# Tuning an antibody Fv against a DUF2285 domain

Target, a DUF2285 domain-containing protein from Sphingomonadaceae: MRIKMSEVMDVAPGVGTSVTDYDRRHLALYAALLDADAAQTCWREAAATLMHLDPSNEKAEVCWKSHLERARWIVGDGLADAVAMFGSGSASSA

Starting Fv: VH: EVQLQQSGPELVKPGASVKMSCKASGYTSKSKIIHWVKQKPGQGLEWIGFIYIDTEVTKYNEKFKGKATLTSDKSSSTAYMELSSLTSKDSAVYYCARFRAGSSTQSYWGQGTTLTVSS VL: DVLMTQTPLSLPVSLGDQASISCRSSQSLVNSNGNNHLEWYLQKPGQSPKLLIYKASNLASGVPDRFSGSGSGTDFTLKISRVEAEDLGVYYCFQANENTVTFGGGTKLEIK

Backbone model:
């Protein structure tokens, strides 16, 4: 599945208490990162194919890791807020 | 239930560093986020930053960049905060916390670690 | 950054009085679905802060219904209908956005 990429920040924004507009714009990426993690895809492959990062760049692992952690928060503690903010949860591919 | 147990009080001299701990238990989620909060005596609460214990992803309040360093140990489920170049302005109680999120109706706080910086 | 301003700084009361505490934010705390992401905490003497109210008006677990929260956007109010001794302490409003967490400066509820 080809993921539509809006601007991806070096570190995923959000302080872990509520969902943000950045999260809304990146739900497809979050879903893809969670799927790749469940399939045990190595982070270098996930970063390159899903986030279009150069895995040899020292910032790529941080970027991937922070977005994966944000995705995990969204489908865990943040799920009720994500559903409420989007009205359907359709962007989470769940 | 989430429980946060902090290390004991610290008395240190100006210019030194100190490292305090926050042991987390009772998490049911893979997302083990820990926030740190400063409270000077008789004053309000000030957010320092957060860490995810399992991955060490961090974010800092800009005010505390260079002062505070957050690390963790996944195997012991423990978050650490190191404060460097201590002055009397660093004397405070430091809390670790997990804030409310989603459908949760609670937040969880450690008991606080008192730091006294004295010559 | 979001500034959170509480008034009053100190609120002396007699037991059984009504109490009202104000919090004003420098930015709207309403998200795109209309929820106000404002919380209230109570810190009793010698204790860690405890959550009282979330999303401006919802009572946290175990909080008595003499507490209520109201407001929207930038202006929020915490009310206690009849103050009891266990309500004494410092009240803080709280916000978290995508970048920062901010507490209000606090309001000390104390006996006259």
């Amino acid at each position: 599945m080809r993921i539509k990429m809006s601007e991806v920040m070096d570190v995923a924004p959000g302080v872990g208490t509520s969902v943000t507009d950045y999260d809304r714009r990146h739900l497809a990426l979050y879903a893809a990162l969670l799927d790749a993690d469940a399939a045990q895809t190595c982070w270098r492959e996930a970063a390159a194919t899903l986030m279009h990062l150069d895995p040899s760049n020292e910032k790529a692992e941080v970027c991937w890791k922070s977005h994966l952690e944000r995705a995990r928060w969204i489908v865990g503690d943040g799920l009720a807020d994500a559903v409420a903010m989007f009205g359907s949860g359709s962007a989470s591919s769940a | 239930e989430v429980q946060l147990q902090q290390s004991g009080p610290e008395l240190v001299k100006p210019g030194a560093s100190v490292k305090m701990s926050c042991k987390a238990s009772g998490y049911t989620s893979k997302s083990k986020i820990i926030h740190w909060v400063k409270q000077k005596p008789g004053q309000g609460l000030e957010w320092i930053g957060f860490i995810y214990i399992d991955t060490e992803v961090t974010k800092y309040n800009e005010k505390f960049k260079g002062k505070a360093t957050l690390t963790s140990d996944k195997s012991s489920s423990t978050a650490y905060m190191e404060l460097s170049s201590l002055t009397s302005k660093d004397s405070a109680v430091y809390y670790c916390a997990r804030f409310r999120a989603g459908s949760s109706t609670q937040s969880y706080w450690g008991q606080g670690t008192t730091l006294t910086v004295s010559s | 950054d979001v500034l959170m301003t509480q008034t009053p700084l100190s609120l002396p009361v007699s037991l059984g009085d009504q109490a009202s505490i104000s919090c004003r934010s420098s930015q709207s705390l309403v998200n795109s679905n209309g929820n106000n992401h404002l919380e209230w905490y109570l810190q009793k003497p010698g204790q860690s802060p405890k959550l009282l109210i979330y999303k401006a008006s919802n009572l946290a677990s175990g909080v008595p219904d003499r507490f209520s929260g109201s407001g929207s956007g930038t202006d929020f109010t915490l009310k206690i209908s009849r103050v009891e001794a266990e309500d004494l302490g410092v009240y803080y409003c709280f916000q978290a956005n995508e970048n920062t967490v901010t507490f209000g400066g606090g309001t000390k509820l104390e006996i006259k």

The site combines a target loop, V11 to T20, with helical surfaces around R24, K65 to W73 and G78 to M85. Antibody residues carry VH or VL and are numbered sequentially along each chain; residues without a prefix belong to the target. Initially, VH H35, VH W47, VH F50 and VL V101 surround V15, while VH R98 and VL K55 form salt bridges with D77 and D81.

All structures and outcomes here come from prediction, and nobody has measured binding. Each mutant is built on, and compared with, the best design so far: the baseline.

## Mutant 1

VH I33F/R100K/A101G ranks worse than the starting design. In CDR-H1, VH F33 packs against G16 and W73, where isoleucine only grazed the target loop. In CDR-H3, VH G101 gives up alanine's packing on T17 and W73, and VH K100 loses arginine's faint contact with D81. VH S103 gains a backbone hydrogen bond to D77. The losses may outweigh the gains, but no single swap can be blamed.

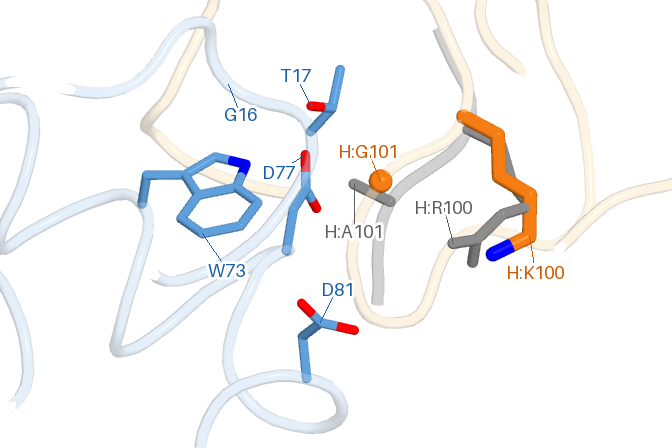
VH A101G and VH R100K near target G16, T17, W73, D77 and D81, with old side chains gray, new ones orange and target residues blue. Throughout, dashed lines are the polar contacts of just the one model drawn; some don't hold up in repeat predictions, and the text doesn't count them.

## Mutant 2

With VH I33T/G102S and VL E98L, predicted affinity falls. The model cannot place this Fv confidently, so its new contacts are unknown. In the baseline, VH I33 brushes V15 and G16, the VH G102 backbone hydrogen-bonds to D77 and D81, and VL E98 in CDR-L3 lies against P13 and T20 with a backbone bond to G14. Any of these could be disturbed.

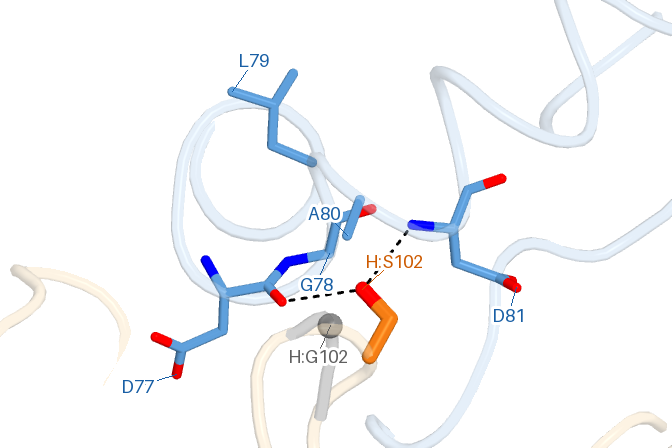
VH G102S beside the target stretch from D77 to D81.

## Mutant 3

VH S31M with VL N33I/A96F comes out far behind in the prediction, without a reliable pose. Isoleucine cannot reproduce the side-chain hydrogen bond from VL N33, in CDR-L1, to the A84 backbone. The other swaps add bulk where small residues already fit, VH S31 against W73 and VL A96 against T17, so crowding is also plausible.

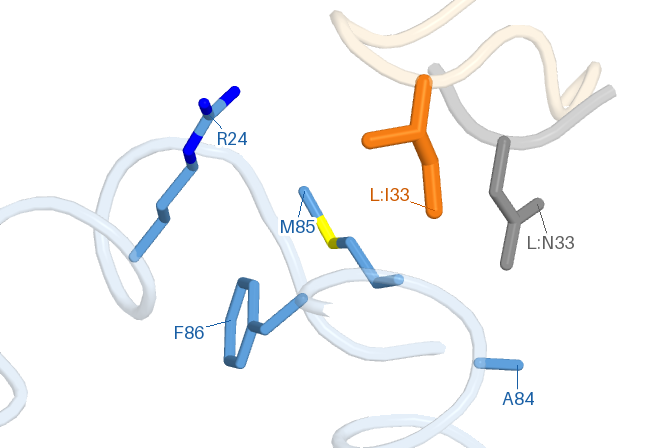
VL N33I with target R24, A84, M85 and F86.

## Mutant 4

The modelled interaction gets weaker with VH R100S and VL K55R/N97E, and the pose shifts. Although it keeps the positive charge, VL R55 in CDR-L2 does not maintain lysine's salt bridge to D81. VL E97 loses a light touch on V15, while VH S100 just brushes T17.

VH K30 and VH S31 now reach R72, and VH Y52 bonds to the G14 backbone. That apparently fails to repay the lost hydrogen bonds from VH H35 to V15 and VH G102 to D77, or the lost VH F99 packing on T17.

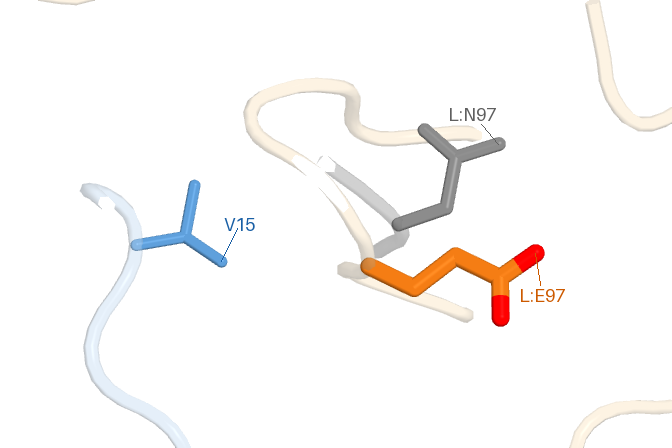
VL N97E near target V15, with the old binder laid onto the new pose.

## Mutant 5

VH Y52R/F99Y with VL N97G ranks far worse, and no dependable pose emerges. Arginine might seem a natural partner for E69, but it replaces the CDR-H2 ring that packs against that glutamate. VH F99Y adds a hydroxyl to the ring resting on T17, and VL N97G loosens the backbone near V15. Their effects cannot be separated.

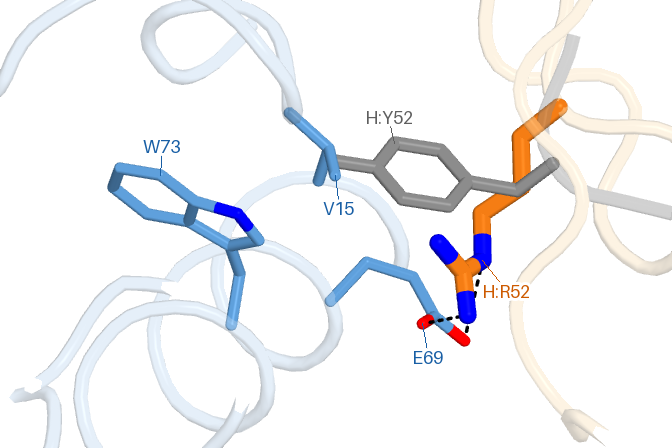
VH Y52R among target V15, E69 and W73.

## Mutant 6

Predicted affinity falls sharply for VH Y52F/R100F with VL N99D. VH position 52 keeps its ring this time, losing only the hydroxyl, while VH R100 and VL N99 had only marginal contacts. The old contacts explain little, and the pose is too uncertain to supply new ones.

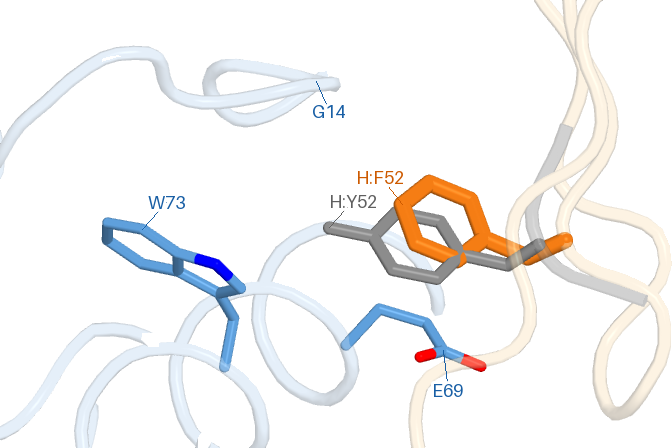
VH Y52F with target G14, E69 and W73.

## Mutant 7

VH F50L/G102V plus VL E98D comes out behind in the prediction, with its placement unresolved. Leucine offers V15 a smaller hydrophobic partner, valine puts a branched side chain where the backbone meets D77 and D81, and aspartate shortens the side chain lying on P13 and T20. Which of these matters is unclear.

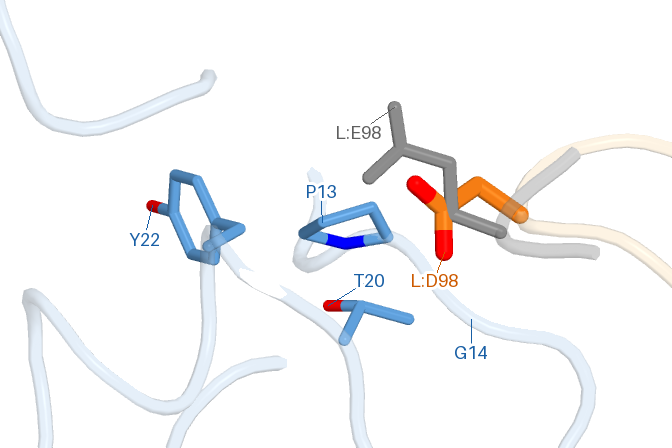
VL E98D beside target P13, G14, T20 and Y22.

## Mutant 8

For VH F50Y/T55Q with VL S32W, the modelled interaction gets much weaker and no pose is trustworthy. Tyrosine brings a hydroxyl to the hydrophobic patch around V15. Glutamine lengthens VH T55, which packs on K65 and E69 and hydrogen-bonds to the latter. Tryptophan replaces the serine bonded to R24. All three are larger, so the interface may simply lack room.

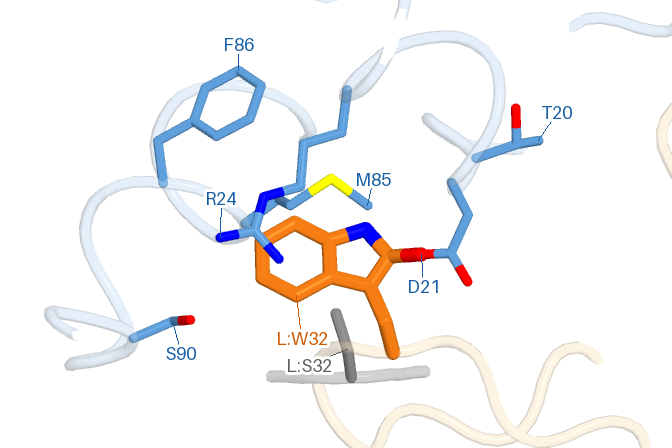
VL S32W near target D21, R24, M85 and F86.

## Mutant 9

VL A96G ranks better and becomes the baseline. This CDR-L3 alanine packed on T17, whereas glycine makes a backbone hydrogen bond to it. Nearby, VL H37 gains packing on S18, and VL N97 hydrogen-bonds to the same serine. Removing the methyl group probably lets the loops sit closer, which also fits the poor showing of phenylalanine here in mutant 3.

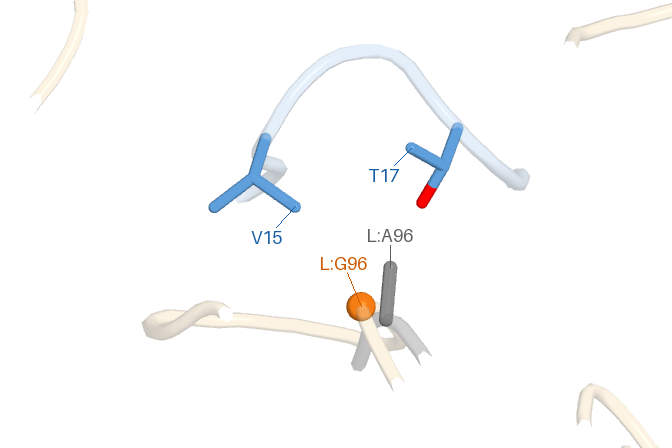
VL A96G next to target V15 and T17.

## Mutant 10

Predicted affinity rises with VL N31D, so it is carried forward. Both the old and new CDR-L1 side chains pack on M85. Next door, VL S32 recovers the hydrogen bond to R24 seen in the starting design, while VL N97 loses its bonds to S18 and VL E98 loses a backbone bond to V15. The gain belongs to this swap, but the contacts do not clearly explain it.

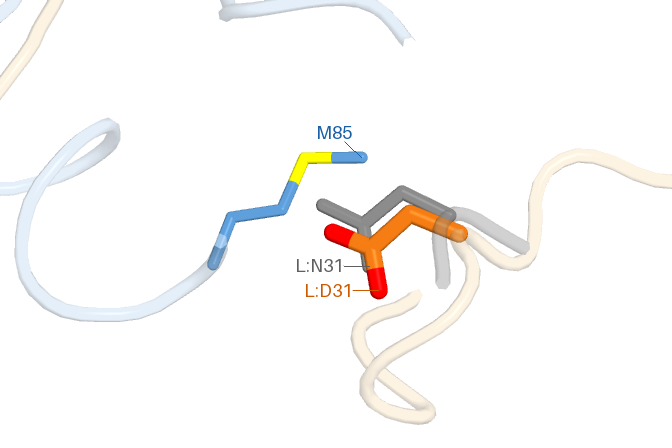
VL N31D against target M85.

## Mutant 11

VH T55F/R100T with VL N99S falls far behind in the prediction and yields no convincing pose. Phenylalanine removes the VH T55 hydroxyl that bonds to E69 and puts a large ring against charged helix residues. That is a reasonable suspect, though VH R100, grazing G16 and T17, and VL N99, grazing V15, change too.

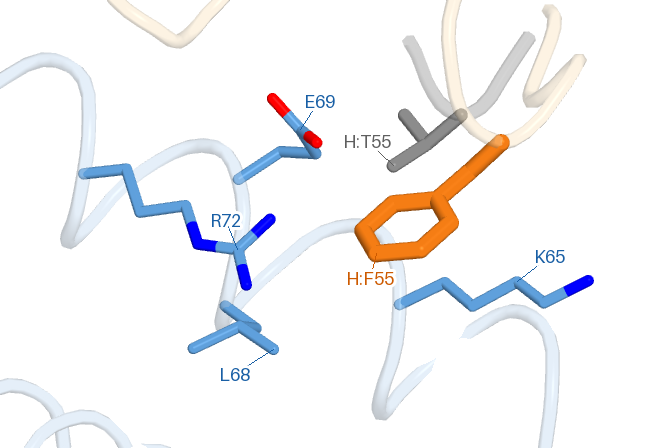
VH T55F facing target K65, L68, E69 and R72.

## Mutant 12

VH R98N/A101G with VL H37N comes out ahead in the prediction, and all three swaps join the baseline. VL N37 replaces packing on S18 with a hydrogen bond, a good match for a serine hydroxyl. VH N98 gives up the D77 salt bridge, and VH G101 only skims T17 and W73.

Elsewhere, VH K30 and VH S31 gain packing on R72, while the bonds from VH G102 to D81 and VL S32 to R24 disappear. The salt bridge is evidently dispensable in this setting. VH A101G also appeared in mutant 1, so its own contribution remains uncertain.

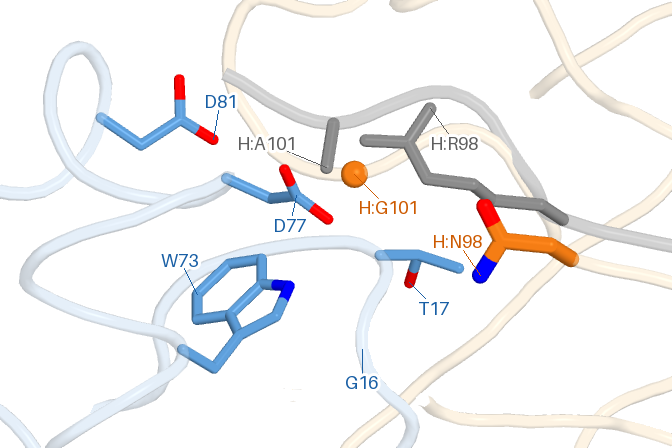
VH A101G and VH R98N near target T17, W73, D77 and D81.

## Mutant 13

VH R100Q ranks far worse, leaving the model unsure where the Fv sits. In the current baseline, this arginine hydrogen-bonds to the T17 backbone. Glutamine is shorter and neutral, and may not reach. Earlier mutants carrying lysine, serine, phenylalanine or threonine here also lost ground when the arginine's contact was faint, so it might additionally support the shape of CDR-H3.

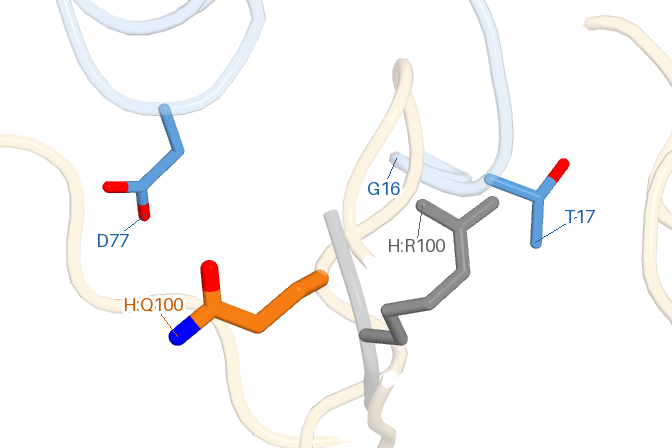
VH R100Q with target G16, T17 and D77.

## Mutant 14

The modelled interaction gets stronger with VH F50L/G102S and VL S32N, making this the new baseline. VH G102 had only glancing contacts, but serine hydrogen-bonds to the backbone of D77, G78, A80 and D81. A small hydroxyl suits the exposed backbone at the start of a helix. VH L50 still packs on V15, and VL N32 trades a backbone bond to R24 for a hydrogen bond and packing with D21. VH S31 gains a bond to the E69 backbone, and VH K59 bonds to A12 and G14.

Both VH swaps appeared in earlier mutants that ranked worse, so their companions or the changed background probably matter.

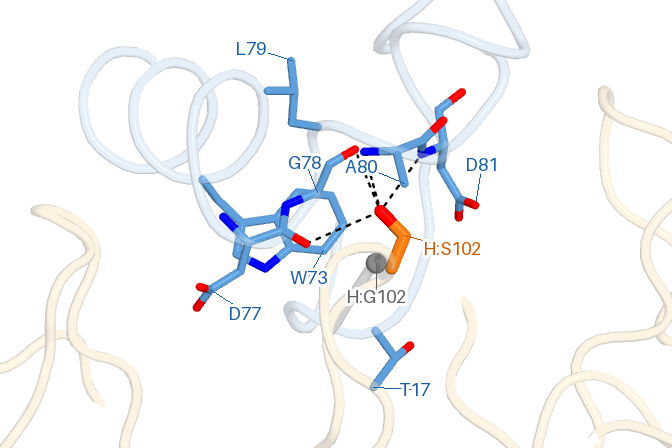
VH G102S with target W73, D77, G78, A80 and D81.

## Mutant 15

Predicted affinity falls steeply with VH Y52D/S102V and VL N35D, and the pose becomes unreliable. Valine lacks the hydroxyl VH S102 offers to the target backbone. The aspartates put negative charge near acidic residues: VH Y52 packed on E69, and VL N35 brushed D81. Lost hydrogen bonds and repulsion could both contribute.

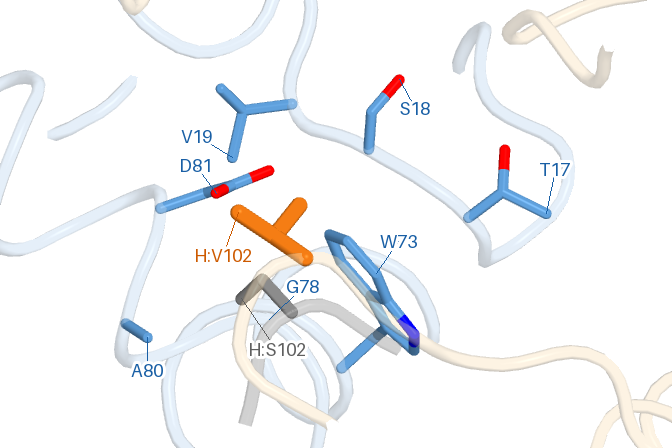
VH S102V near target W73, G78, A80 and D81, with the mutant laid onto the earlier design's pose.

## What the target wants

Mutant 14 is the best design overall, ranking far better than the start with a confidently predicted interface. It carries VH F50L/R98N/A101G/G102S and VL N31D/S32N/H37N/A96G.

Final Fv: VH: EVQLQQSGPELVKPGASVKMSCKASGYTSKSKIIHWVKQKPGQGLEWIGLIYIDTEVTKYNEKFKGKATLTSDKSSSTAYMELSSLTSKDSAVYYCANFRGSSSTQSYWGQGTTLTVSS VL: DVLMTQTPLSLPVSLGDQASISCRSSQSLVDNNGNNNLEWYLQKPGQSPKLLIYKASNLASGVPDRFSGSGSGTDFTLKISRVEAEDLGVYYCFQGNENTVTFGGGTKLEIK

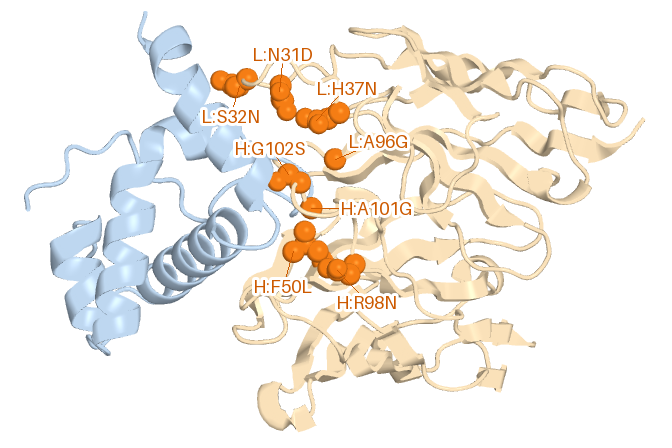
The final complex, with the target pale blue, the binder pale orange and side chains that differ from the start as orange spheres.

The predictions favor hydrophobic packing around V15, from VH L50 and VL V101, with VH H35 bonding to its backbone. Near T17, they favor aromatic packing from VH F99 and VL F94, glycine at VL 96 and arginine at VH 100. The clearest single-swap evidence supports those last two and VL D31, although that aspartate ends up close to the like-charged D81.

Elsewhere, the preference is mostly for compact polar side chains: VH S102 and VH S103 against the backbone around D77, VH S31 and VH T55 at E69, VL N32 at D21 and VL N33 by M85. VH Y52 on E69, VL E98 along P13 and G14, and VL K55 paired with D81 also look worth keeping.

The predictions discourage replacing VH R100 and, on weaker evidence from combined swaps, valine at VH 102, charged residues at VH 52, and bulky side chains at VH 55, VL 32 or VL 96.